# Side-chain replacements in a minibinder against an actinomycete phosphatase

The surface this binder covered on a protein-tyrosine-phosphatase from Actinomycetes centred on a short hydrophobic strand, flanked by helices and by loops of mixed polar and nonpolar character. The binder had 65 residues in three helices. All structures and binding effects described here came from computation, and none was measured.

Target sequence: MPTPYRILMICTGNICRSIMAEIIVREEAAARGLDPSTIEIRSAGVSTEETGNGIDYRAQGELARAGYPTPVHRAHQATRAELSQADLILAMTTGHVWGLERLCQRFGLHNLPVLLFRTFDDVCNPQRIITTEVADQILDVEDPWYGGPQDFVTTRETLERCAPAIVDYVEQQLSR

Starting binder: SIDYDEFEKELEKLIKKAKKLGIFFWEIMAEILEEYKKDKEKYKLLLKVGFLNLAYVLKKYEERQ

Structure prediction before any mutation:
Amino acid sequence: MPTPYRILMICTGNICRSIMAEIIVREEAAARGLDPSTIEIRSAGVSTEETGNGIDYRAQGELARAGYPTPVHRAHQATRAELSQADLILAMTTGHVWGLERLCQRFGLHNLPVLLFRTFDDVCNPQRIITTEVADQILDVEDPWYGGPQDFVTTRETLERCAPAIVDYVEQQLSR
Amino acid sequence: SIDYDEFEKELEKLIKKAKKLGIFFWEIMAEILEEYKKDKEKYKLLLKVGFLNLAYVLKKYEERQ
């Protein structure tokens, strides 16, 4: 059996952003008829602080309200095996990019396929970067942890805007 | 409208800068550019993503320094 295309979603604790992204992108892939033998989507954290914990109840509530499944989940720090085996690693923020750099130094890994998740956001305009400063666009998926219910709605909506382009990218990779 | 030739040139400049600085992920950006060149119509998404990603990461890297 050929191996699936592997995506690893990365945030800090693996209880909010990365697990929400895993579920949302997995459902987009499923809606297109891509099964787990074709595309495997997982998530992890750069930190051990939430190891063993389930989805944050606020994130779980927003996913359920929007009609997503909320499977059993146990947060964990990204392992050497997960990082080395991923075909694509999607970091939620530049802070997570730096966290991944530190993990890779510890694990002796290099050349990992890391991109920022929100660079797939349809509302981001690359022409403005050439004609204006990049700083006018925020490409981090901001942490909803310290916010209220609307911050979790905003996070879900941002992740949803990115999911079609992420799956488009994977389908293009599979067809080569 | 988007000028993909301009984005391609700018991405090339950013990749050279990232390589010189030792930015952790510059290799995937070089791979993205090479994939784009193989079929520019098919891989327009990759050019957008590569450019946005590298431009933003370089800016944040420089802000840390």

Each design was built from the best one so far, called the parent sequence, and compared with it.

## The charged edge and binder helix 3

The first design carried E35D, in binder helix 2, where the glutamate had rested against target R176 and formed a salt bridge with it. Predicted target engagement was reduced relative to the parent sequence. Aspartate kept the salt bridge but lost the packing, and binder helix 1 lost some contact with target Q127 and I130. Reach probably mattered as well as charge, and E35 stayed.

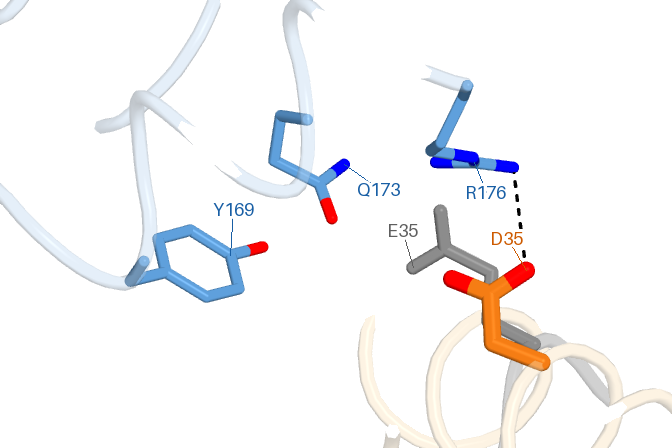
E35D beside target Y169, Q173 and R176, with the old side chain gray, the new one orange and target residues blue. Dashes in these pictures mark polar contacts in a single prediction; only those that persist from model to model count as bonds in the text.

N53L replaced a helix 3 asparagine that touched target L115 and T119 and hydrogen-bonded to the backbone of L116. With this replacement, modelled affinity fell sharply, and it was dropped. Leucine lay against target L115 and L116, but its side chain cannot form hydrogen bonds. It likely covered a polar backbone group without giving it a partner, which is costly even among hydrophobic neighbours.

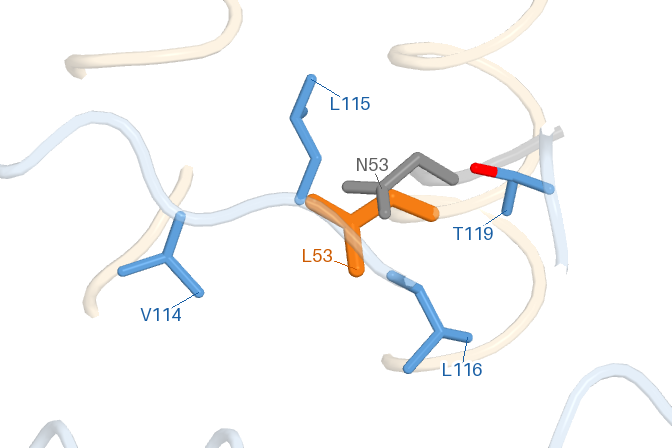
N53L with target V114, L115, L116 and T119.

Next came Y56W, a turn further along, where the tyrosine sat among target T94, L116, I138, L139 and D140. Computed binding was diminished, so the tyrosine remained. Tryptophan reached target Q137 and hydrogen-bonded to D140 but lost T94. The larger ring may have fitted this space less well, despite the new bond.

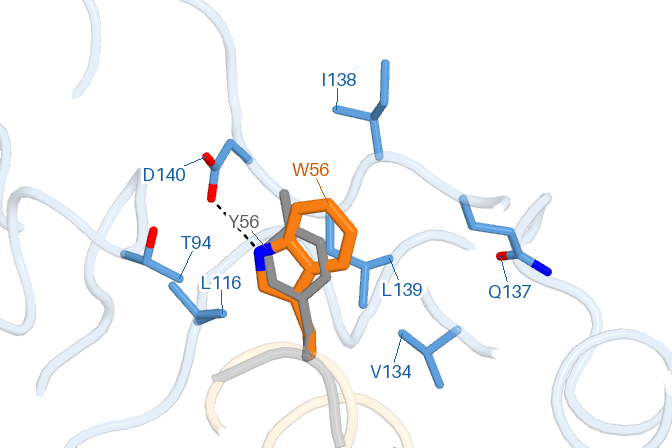
Y56W among target T94, L116, V134 and Q137 through D140.

E35R+Y43F+K48Q changed the binder's salt bridge partner for target R176, a tyrosine lying against target Q172, and a lysine that touched target P126 and bonded to the D121 backbone. Predicted engagement was greatly reduced, and none was kept. Binder R35 and F43 made no lasting contact, while Q48 shifted to target I129. Repulsion between the arginines and loss of the backbone bond were plausible causes, but their shares could not be separated.

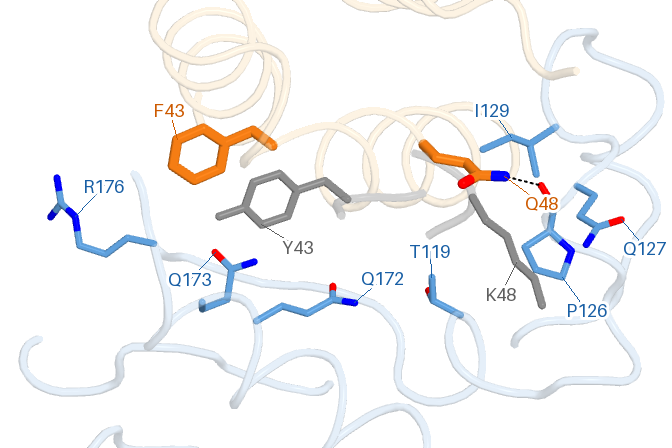
K48Q and Y43F with target residues including P126, I129, Q172 and R176.

K60L altered a lysine late in helix 3 that leaned on target T94. When the binder carried it, expected affinity fell, leaving the parent sequence unchanged. Leucine touched the same threonine, so the contacts did not explain the loss.

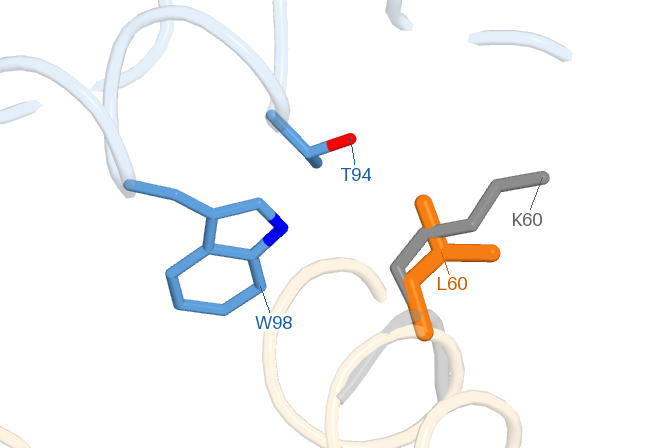
K60L near target T94 and W98.

## The target strand and neighbouring nonpolar patches

I28Y was examined in helix 2, where isoleucine met target P113 and L115. Predicted binding was enhanced, and this design became the parent sequence. Tyrosine kept those contacts, added target V114, and bonded through its own backbone to target N111. Hydrogen bonds also appeared from binder E31, N53 and Y56 to target N111, the V114 backbone and D140, respectively, although binder K48 lost its bond to D121. The ring probably seated the binder better along the strand.

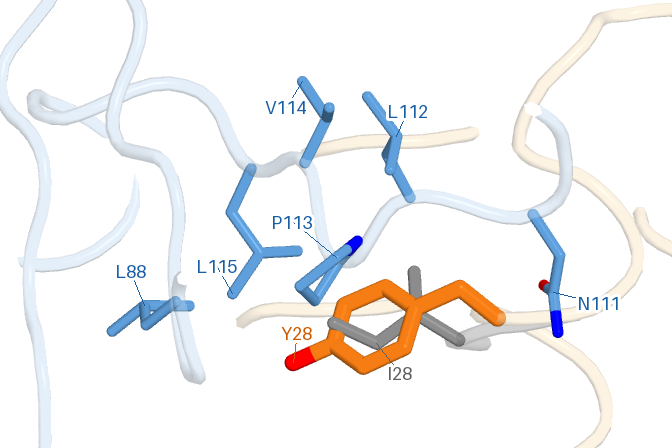
I28Y with target L88 and N111 through L115.

E6N replaced a helix 1 glutamate that only grazed target I130. Modelled engagement improved, and the replacement was carried forward. Asparagine made equally little contact, but binder F7 now touched target Q127, binder E35 settled against target R176, and binder Y28 bonded to target Y169. Any benefit seemed indirect, perhaps through removal of a negative charge.

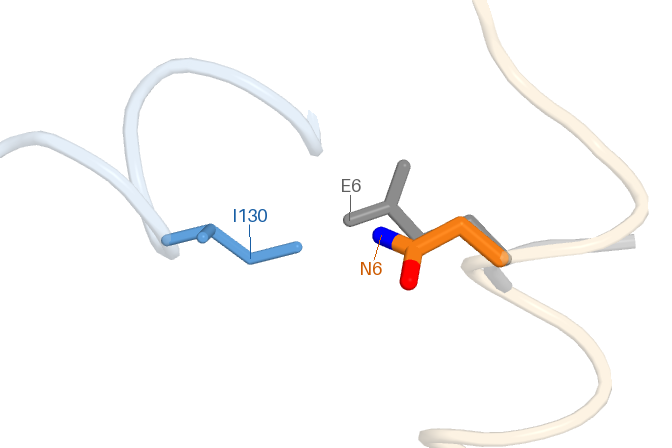
E6N beside target I130.

F25S+L52Q+N53E involved a loop phenylalanine touching target V97 and V114, a leucine set among target T119, P126, I129 and L139, and the asparagine bonded to the strand backbone. Predicted affinity fell steeply, and the design was set aside. The binder could not be placed reliably, so there were no new contacts to interpret. Losing hydrophobic surface while bringing a charge against the strand was a likely cause, with no single replacement shown to be responsible.

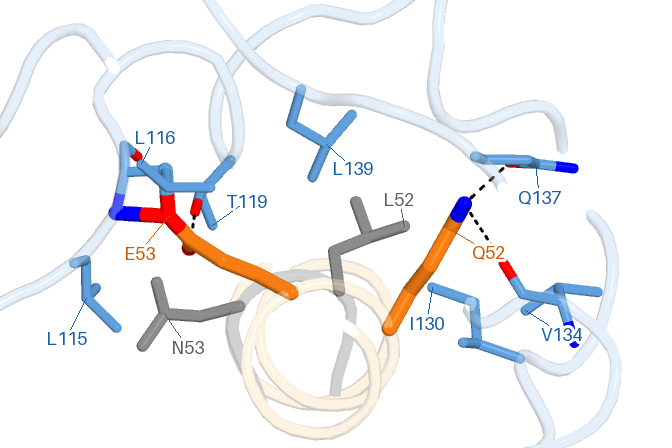
L52Q and N53E with target residues including L115, L116, T119 and L139.

In F24G+L52I+R64W, the original loop phenylalanine had covered target V97, L100, E101, C104 and V114, the leucine had occupied the patch around target T119, and the arginine had lain on target W98. Computed binding was greatly diminished, and the parent sequence stood. Again, no trustworthy bound arrangement emerged. Removing the well-surrounded ring could have left a gap, and beta-branched isoleucine suits a helix less well than leucine, but neither effect was isolated from that of the tryptophan.

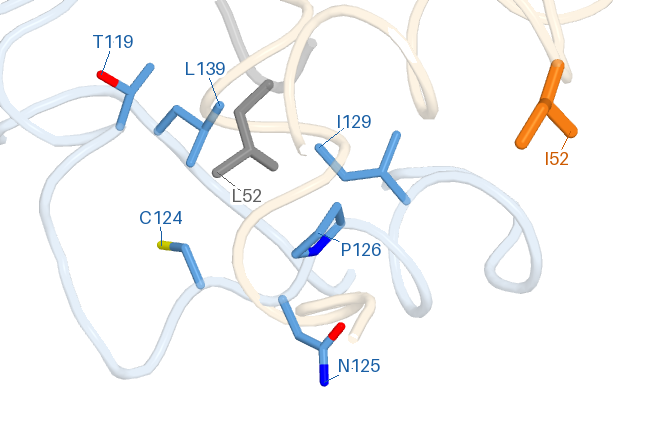
L52I laid onto the earlier design's pose, with target T119, C124, N125, P126, I129 and L139.

F7V+Y28F+L46N made a replacement in each binder helix. F7 had touched target P126, Q127 and I130, Y28 had lain along the strand and bonded to target Y169, and L46 had rested on that same tyrosine. Predicted engagement improved, and all three entered the parent sequence. Valine kept target P126 and I130, phenylalanine kept the strand contacts without the Y169 bond, and asparagine hydrogen-bonded to target Q172. This suggested that the hydroxyl at position 28 was dispensable and that position 46 could use a polar partner, though the gain belonged to the combination.

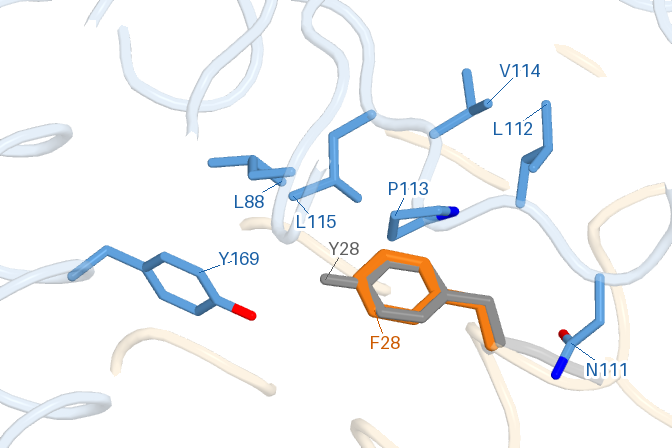
Y28F with target L88, N111 through L115, and Y169.

## Along helix 3 and the interface rim

A55T enlarged a helix 3 alanine that just brushed target I129. Expected affinity held about steady, and the alanine was retained. Threonine only skimmed target A135, while binder K48 gained a bond to the target C124 backbone. Position 55 probably lay too far out for a modest change to matter.

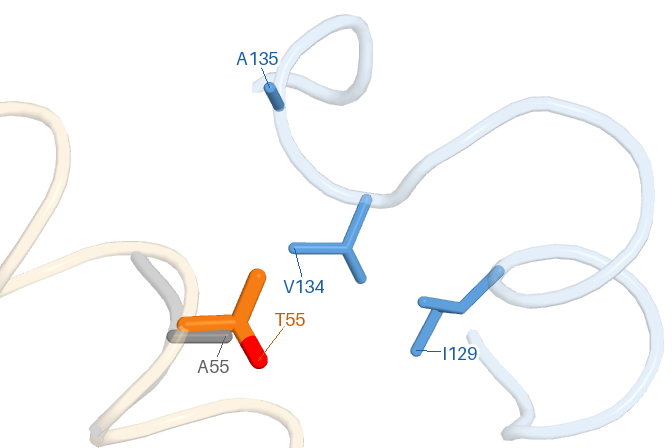
A55T near target I129, V134 and A135.

L45Y followed, early in helix 3, where leucine contacted target D168 and Y169. Modelled binding was essentially unaffected, and the replacement was not adopted. Tyrosine instead met target F120 and A165 and hydrogen-bonded to D122. It appeared to trade one set of interactions for another of similar worth.

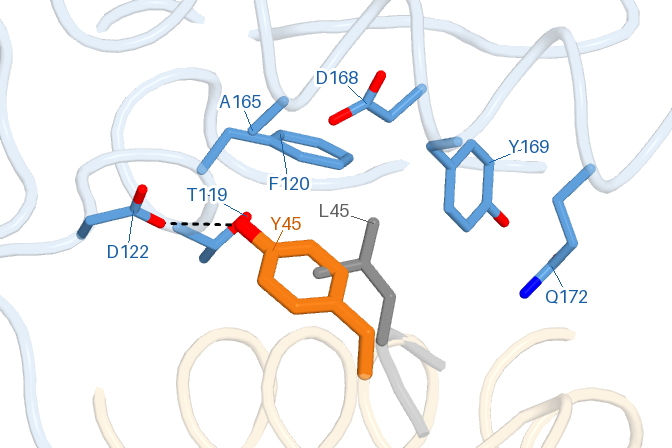
L45Y among target residues including F120, D122, A165, D168 and Y169.

K60A shortened the binder lysine beside target T94. Predicted engagement was comparable to that of the parent sequence, which stayed in place. Alanine still touched T94, so the lysine's charge and length seemed unnecessary. The earlier loss with leucine may therefore have reflected its shape, although that design had a different parent sequence.

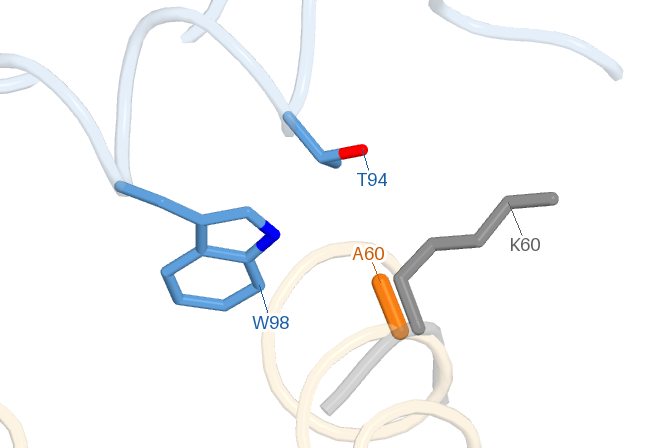
K60A beside target T94 and W98.

S1E+N6K+N53T changed a serine at the fringe of target Q127, an asparagine glancing off target Q127 and I130, and the asparagine bonded to the backbone of target V114 and L116. Computed affinity remained roughly level, and none was carried forward. Binder E1 stayed peripheral and K6 lay against target I130, while T53 lost the V114 bond but preserved the one to L116. Set beside the leucine and glutamate designs, this suggested that position 53 suited a small, neutral hydrogen-bonding group, though the accompanying replacements could have masked a cost.

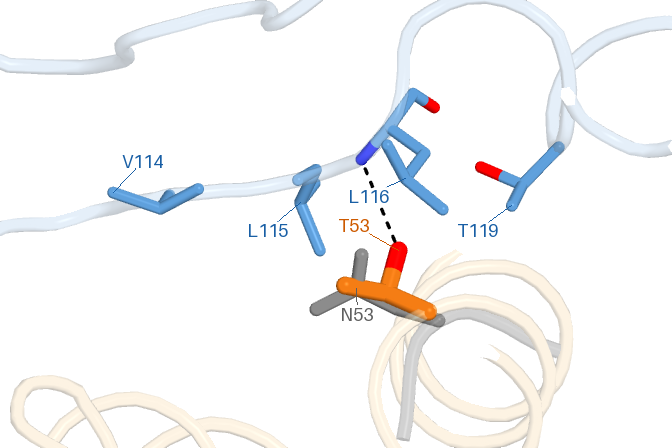
N53T with target V114, L115, L116 and T119.

N6G removed the binder side chain that had scarcely reached target Q127 and I130. Predicted binding was practically unchanged, and asparagine stayed. Glycine made only marginal contact with I130. This fitted the idea that the earlier gain came from losing glutamate more than from anything specific to asparagine.

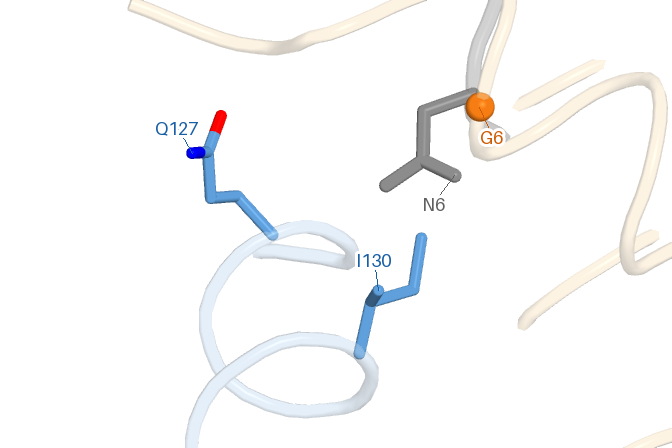
N6G near target Q127 and I130.

Y56H+V57L+R64V altered the far end of helix 3. The tyrosine had sat between target T94, L116 and the I138 to D140 loop, the valine had touched target W98 and L116, and the arginine had rested on W98. Modelled engagement was comparable, so the parent sequence was retained. Histidine hydrogen-bonded to target T94 and D140, leucine met T94, V97 and L116, and the new valine kept W98. Binder F24 also shifted toward target W98 and away from L100, C104 and V114. The smaller polar ring may have fitted where tryptophan had not, but compensation among the replacements was also possible.

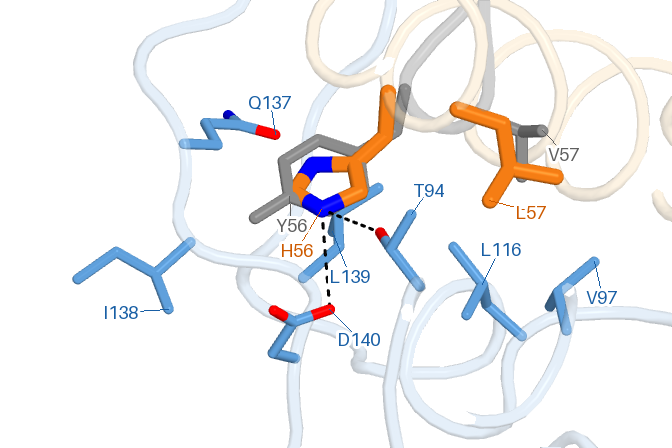
Y56H and V57L with target T94, V97, L116 and Q137 through D140.

## The interface as a whole

The best design overall was the one produced by F7V+Y28F+L46N. Relative to the start it carried E6N+F7V+I28F+L46N, and it was predicted to bind far better, with a confidently modelled interface.

Final binder: SIDYDNVEKELEKLIKKAKKLGIFFWEFMAEILEEYKKDKEKYKLNLKVGFLNLAYVLKKYEERQ

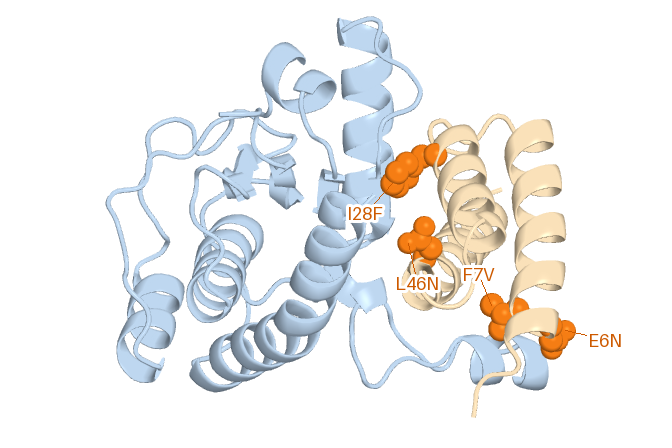
The whole final complex, with the target pale blue, the binder pale orange and side chains that differ from the start as orange spheres.

The predictions favored a binder that covered the target strand's hydrophobic side chains while satisfying its backbone. That meant an aromatic ring at binder position 28, against target P113 through L115, and a small, neutral hydrogen-bonding residue at 53, either asparagine or possibly threonine. Binder F24, F25 and L52 supplied hydrophobic contact on either side, although the evidence for keeping them came only from combined replacements. Position 56 suited tyrosine, with histidine tolerated in combination, and position 35 favored glutamate opposite target R176.

The best design also paired binder V7 with target P126 and I130, and binder N46 with target Q172. Binder positions 45 and 55 allowed some latitude, as did position 6 once its glutamate was gone. The predictions argued against leucine at 53 or 60, tryptophan at 56 and aspartate at 35. They also disfavored combinations that stripped away a loop phenylalanine, put an acid against the strand, or set a positive charge opposite target R176.